# Nanobody variants against a Sphingomonadales cold shock domain protein

The nanobody covered a largely β-stranded face of its target, a cold shock domain-containing protein from Sphingomonadales. Exposed aromatic side chains lined this face, and arginine lay at its edges. All structures and binding effects described here were predicted by computation rather than measured.

Target sequence: MAHGSILWFDSARGFGFIRPDMGPKDVFMHASALVDGEADPLEPGVKVEFELVQAGDGRLTAQHVLLLEKPQGRKRAARR

Starting nanobody: QLQLVESGGGLVQAGGSMRLSCAASGTLFIWEMGWHRQAPGKQRELVAKIIFEIGSYDDSVKGRFTISRDNTKNTVYLQMNSLKVEDTAVYYCAALTWDGTLRDYWGQGTQVTVSS

In silico complex, binder last:
Amino acid sequence: MAHGSILWFDSARGFGFIRPDMGPKDVFMHASALVDGEADPLEPGVKVEFELVQAGDGRLTAQHVLLLEKPQGRKRAARR
Amino acid sequence: QLQLVESGGGLVQAGGSMRLSCAASGTLFIWEMGWHRQAPGKQRELVAKIIFEIGSYDDSVKGRFTISRDNTKNTVYLQMNSLKVEDTAVYYCAALTWDGTLRDYWGQGTQVTVSS
């Protein structure tokens, strides 16, 4: 499993790209690769775990994309 | 640069079949390919597209048209069955690339005429 963050995602087009933690190339992600298809909007910087799949012509794609931690404080903020 | 070369258009009777091809020449990575059409007096509309390996269709052509690709040749095909007069249009091949910038490329178009 690889790790990275959302570079951008266009919901109207149904795809976007992940900036991987390791490696120089952006990784393509189709909306159907999201494990939680009804998750919050995919904002730039959201951390993900994914299966990296490389096509024979060098294109990098993601499968089984899982959101690990969202910038908006996904865990509940406790009130005192 | 990327060039798109369409082939396969022409005249066909209603109920017939036709296969369009679009070959991309160049070294750019193509993430989406598809077909749009424009009938006289109408806006250009999406017919079918394939994003990497996933195809989708406009409702008006579902079950009659099939989009597919040849991974070895950067070529997309549109198999059109059970053709109707309302399918008459200029069909345009389109491709979408990403190399840090998102770019669209279009073919010159090929005429499909369905006669009754």

Residues were numbered sequentially along each chain, without an antibody numbering scheme. In the starting design, all three complementarity-determining regions (CDRs) met the aromatic patch formed by target W8, F15, F17, F28 and H30. Each variant was built on the running best and compared with it.

## 1. W31E

W31E, in CDR1, left predicted affinity about the same and was not kept. The tryptophan had rested against target F17, F28 and R59, whereas glutamate touched F15 and F17 and formed a salt bridge with R59. Binder I51 lost target F28, and binder F52 lost target R59 and T61. The new charge pair may have offset the lost packing.

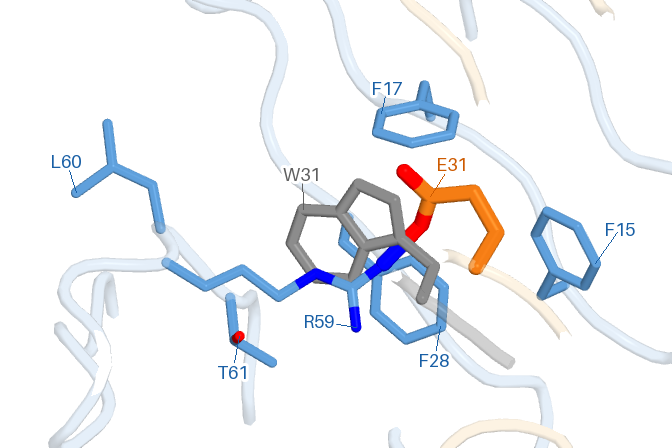
W31E is shown near target F15, F17, F28 and R59, with the old side chain gray, the new one orange and target residues blue. These views use one predicted model apiece and draw its polar contacts as dashes; the text follows the consensus of the predictions, so the two can differ.

## 2. W31R/W98F

By the model, W31R/W98F was less likely to bind, so the starting design stood. Binder W98, in CDR3, had packed against target L7, W8 and F17 and hydrogen-bonded to D26. The variant could not be placed reliably. Phenylalanine lacks the indole hydrogen-bond donor, and binder R31 may have repelled target R59, but the two effects were not separated.

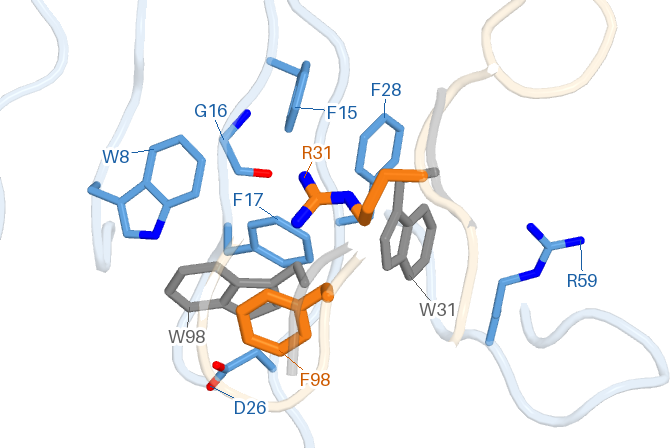
W31R/W98F is overlaid on the earlier pose beside target W8, F17, D26, F28 and R59.

## 3. L96E/W98L

Predicted affinity decreased with the CDR3 pair L96E/W98L, which was discarded. No dependable binding geometry emerged. A charge replaced the leucine that had touched target F15, while leucine at binder position 98 offered neither a broad ring nor a donor for target D26. Either mutation could have been responsible.

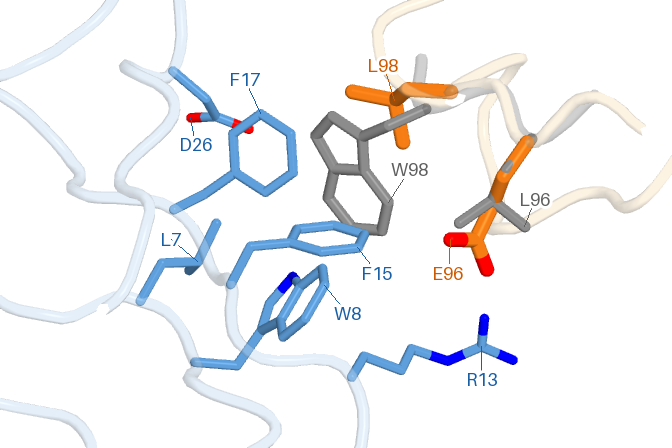
L96E/W98L is superimposed on the earlier pose with target L7, W8, F15, F17 and D26.

## 4. I54V

The CDR2 mutation I54V made no appreciable difference to predicted affinity, and isoleucine was retained. Both side chains lay against target H30, suggesting that the extra carbon of isoleucine contributed little.

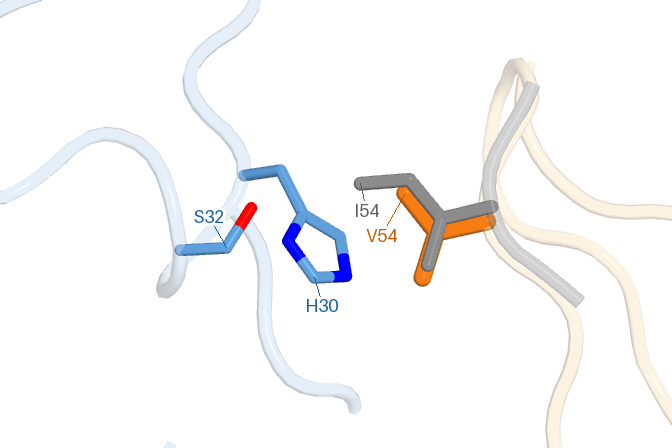
I54V is shown beside target H30 and S32.

## 5. I54D/L102Q

The model rated I54D/L102Q less likely to bind, and neither mutation was kept. Binder I54 had contacted target H30, while L102, in CDR3, had no consistent partner. Losing nonpolar contact at position 54 was a plausible cause, although the variant's placement was uncertain and an effect of L102Q could not be excluded.

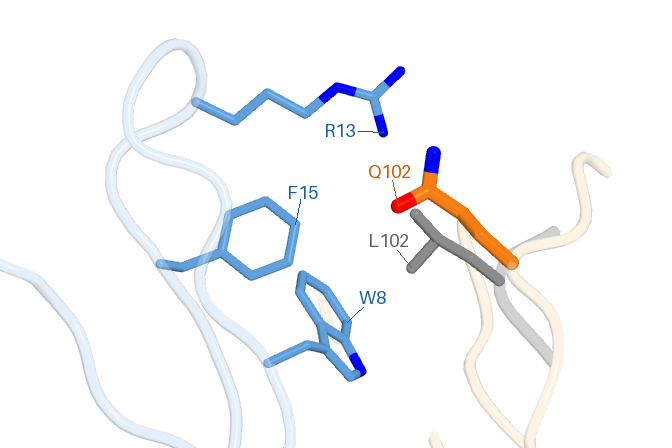
L102Q is shown with target W8, R13 and F15.

## 6. I51V/F52W

With I51V/F52W, in CDR2, predicted affinity increased, and this variant became the running best. Valine preserved the contacts with target F15 and F28 and added H30. Tryptophan met the same target residues as phenylalanine had: F28, A55, R59 and T61. Binder K49 also gained a hydrogen bond to the backbone of target R13. The larger ring may have filled its site better, but neither mutation was tested alone.

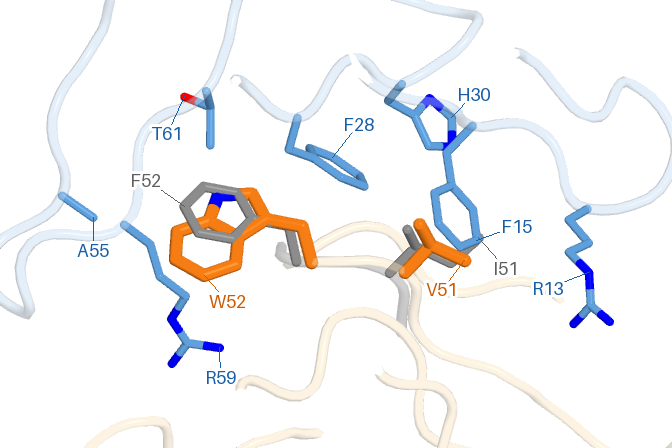
I51V/F52W is shown among target F15, F28, H30, A55, R59 and T61.

## 7. I54V/W98R

I54V/W98R sharply decreased predicted affinity and was rejected. The model found no reliable arrangement for the complex. Because I54V alone had been neutral in the starting design, W98R was the likelier cause. Arginine could in principle pair with target D26, but it probably replaced the indole poorly against L7, W8 and F17.

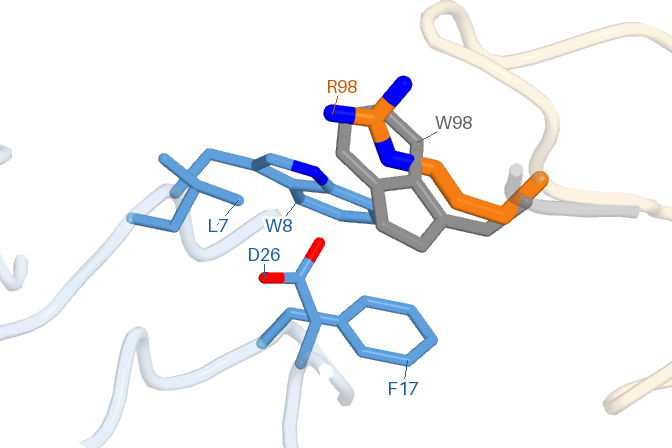
W98R is overlaid on the earlier pose near target L7, W8, F17 and D26.

## 8. W52T

W52T made binding less likely, by the model, and tryptophan stayed. Threonine still reached target F28 but no longer met A55, R59 or T61. The hydrogen bond from binder K49 to target R13 disappeared, as did the contact between binder V51 and target H30. Threonine appeared too small to span this site.

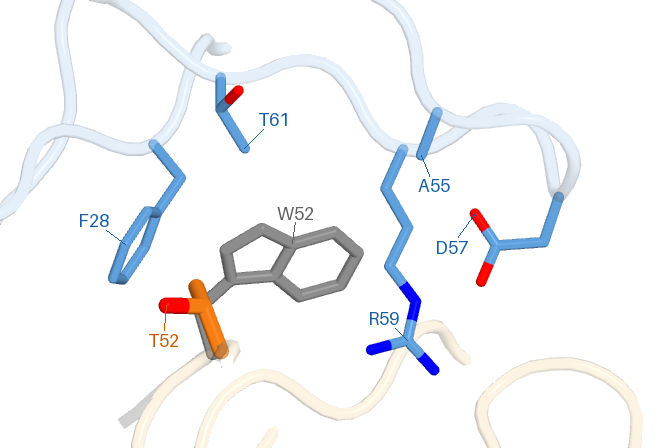
W52T is shown with target F28, A55, R59 and T61.

## 9. W31M

A large decrease in predicted affinity followed W31M, which was not carried forward. In the running best, binder W31 lay against target F17, F28, R59 and T61, whereas the variant had no trustworthy pose. Hydrophobicity alone seemed insufficient, since methionine supplied neither the flat ring of tryptophan nor the compensating charge of glutamate.

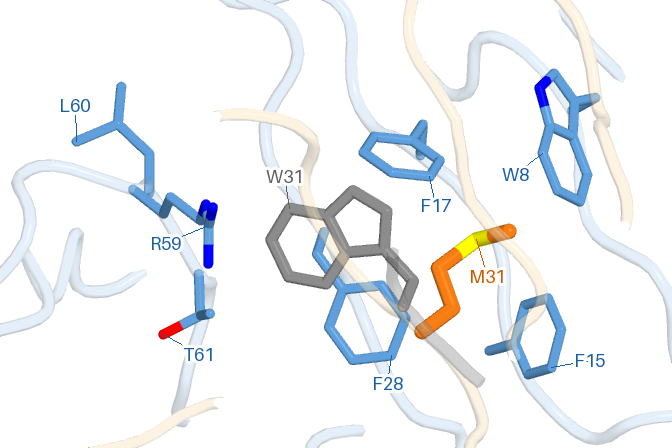
W31M is shown among target F17, F28, R59 and T61.

## 10. L96T

The CDR3 variant L96T was more likely to bind, by the model, and became the running best. Leucine had packed against target R13 and F15; threonine instead hydrogen-bonded to R13. That arginine also gained a salt bridge with binder E32 and a contact with binder L102. A smaller, polar residue probably let it settle among these partners.

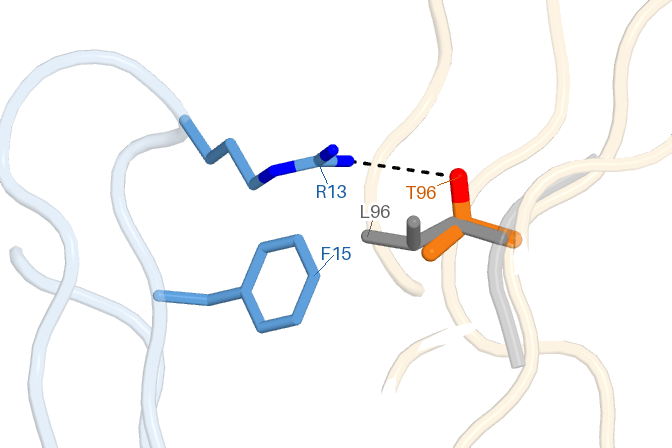
L96T is shown beside target R13 and F15.

## 11. W98V

Predicted affinity decreased steeply with W98V, leaving the running best unchanged. The variant's contacts could not be assigned with confidence. Valine was presumably too short to cover target L7, W8 and F17, and its side chain could not hydrogen-bond to D26. This single mutation supported the importance of binder W98 suggested by the paired ones.

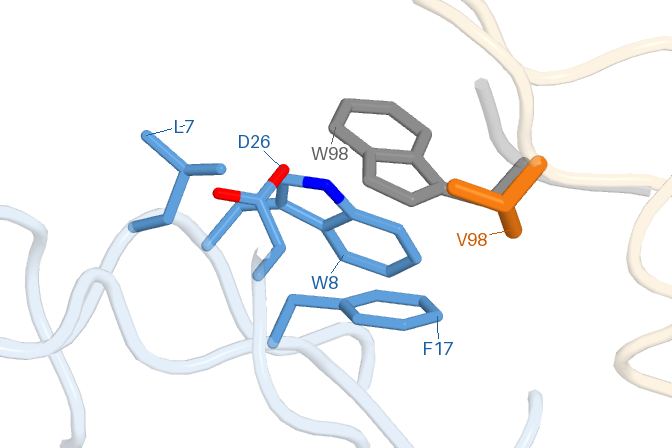
W98V is superimposed on the earlier pose with target L7, W8, F17 and D26.

## 12. F29D

F29D, in CDR1, increased predicted affinity and joined the running best. Aspartate lay against target R59, as phenylalanine had, and binder L102 gained contact with target F15. No salt bridge appeared at position 29, but a negative charge may have suited a region where target R59 and binder framework R69 sat close together.

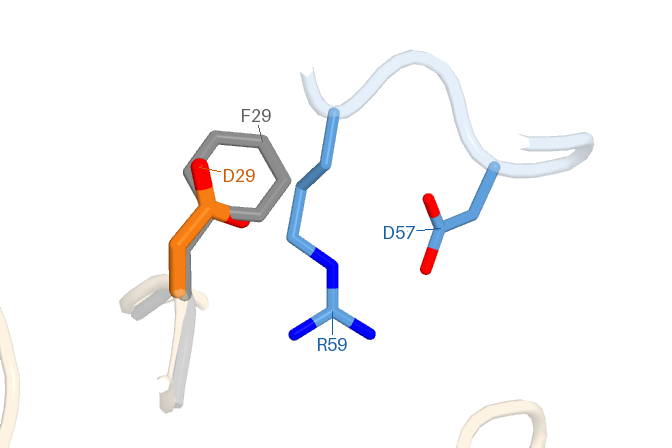
F29D is shown near target D57 and R59.

## 13. T96I

By the model, T96I was less likely to bind, so threonine remained. Isoleucine touched target R13 without the hydrogen bond. Binder E32 lost its salt bridge to that arginine, and binder L102 lost target F15. Together with the leucine comparison, this suggested that a small hydroxyl-bearing side chain served better here than a nonpolar one.

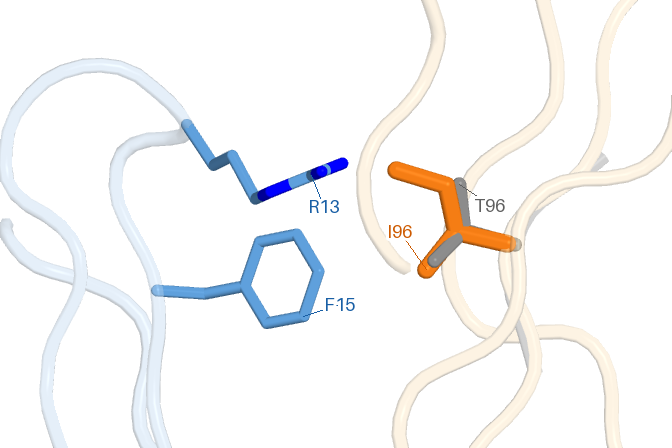
T96I is shown with target R13 and F15.

## 14. W52R

W52R greatly decreased predicted affinity and was set aside. Arginine retained target F28 and T61 but lost A55 and R59. Binder K49 gained a hydrogen bond to the backbone of target A12, while binder L102 lost target F15. Positive charge near target R59 may have compounded the loss of the ring.

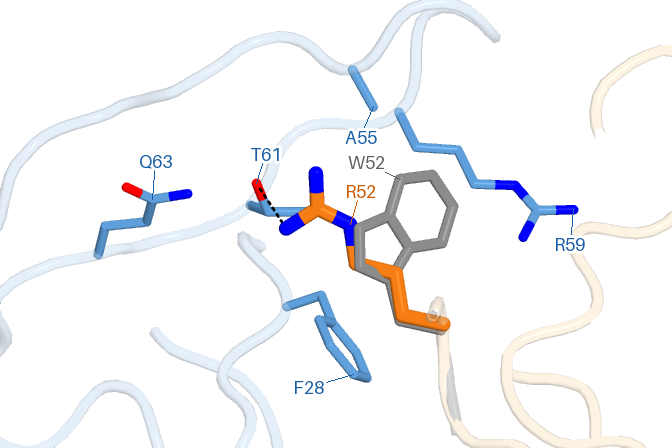
W52R is shown among target F28, A55, R59 and T61.

## 15. W31I

The model judged W31I far less likely to bind, and tryptophan was kept. Isoleucine contacted target F15, F17 and F28 but not R59 or T61. Binder D29 also lost target R59, while binder W52 lost target A55 and exchanged its packing against T61 for a hydrogen bond. Both tryptophan and the tolerated glutamate had engaged target R59, suggesting that position 31 needed this interaction.

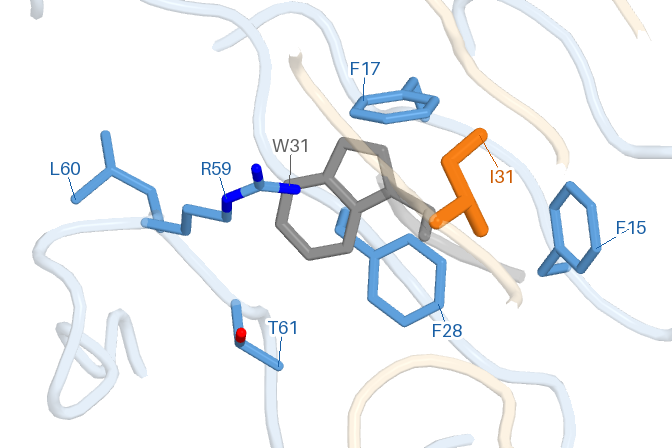
W31I is shown with target F15, F17, F28, R59 and T61.

## 16. D29R

Predicted affinity decreased with D29R, and aspartate was retained. Arginine still touched target R59 and added a hydrogen bond to the backbone of target D57, but binder L102 lost target F15. Repulsion between the neighbouring arginines probably outweighed the new bond, consistent with the advantage of aspartate over phenylalanine.

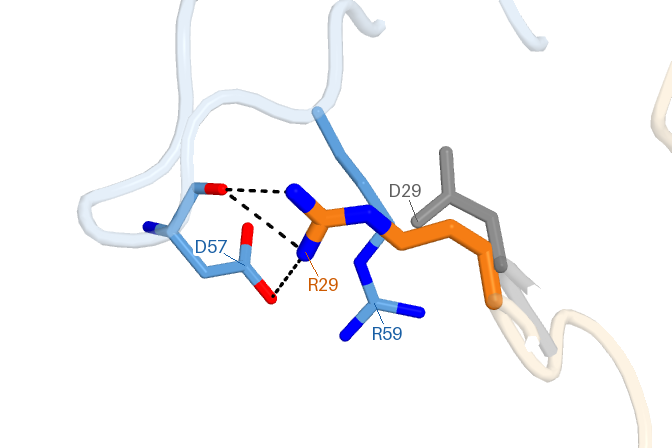
D29R is shown beside target D57 and R59.

## Final design and target preferences

The best design carried F29D/I51V/F52W/L96T, and its predicted affinity was far higher than that of the start. Its interface was modelled with confidence and also included a salt bridge between binder D104 and target R13.

Final sequence: QLQLVESGGGLVQAGGSMRLSCAASGTLDIWEMGWHRQAPGKQRELVAKIVWEIGSYDDSVKGRFTISRDNTKNTVYLQMNSLKVEDTAVYYCAATTWDGTLRDYWGQGTQVTVSS

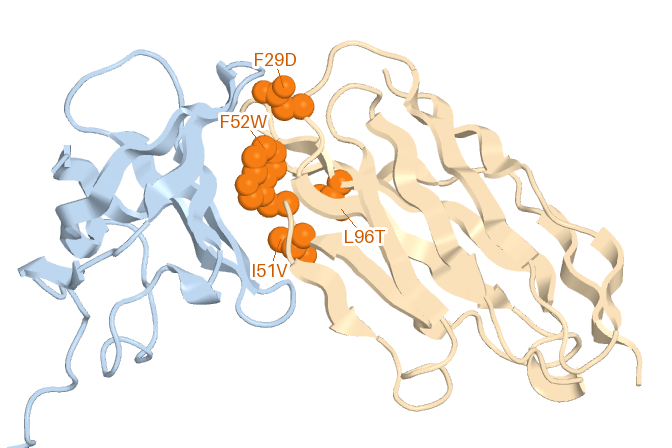
The final complex is shown with the target pale blue, the binder pale orange and the side chains changed by F29D/I51V/F52W/L96T as orange spheres.

The predictions favored tryptophans at binder positions 31, 52 and 98 to cover the target's aromatic face, with W98 also hydrogen-bonding to target D26. Modest aliphatic residues sufficed at binder positions 51 and 54, near target H30. Around the target's arginines, the model preferred polar or acidic partners: binder D29 beside R59, and binder T96, accompanied by E32 and D104, at R13.

The predictions disfavored positive charge near target R59, larger nonpolar residues at binder position 96, and replacement of the interface tryptophans. The only tolerated replacement, tested in the starting design, was glutamate at position 31, which traded ring packing for a salt bridge with target R59.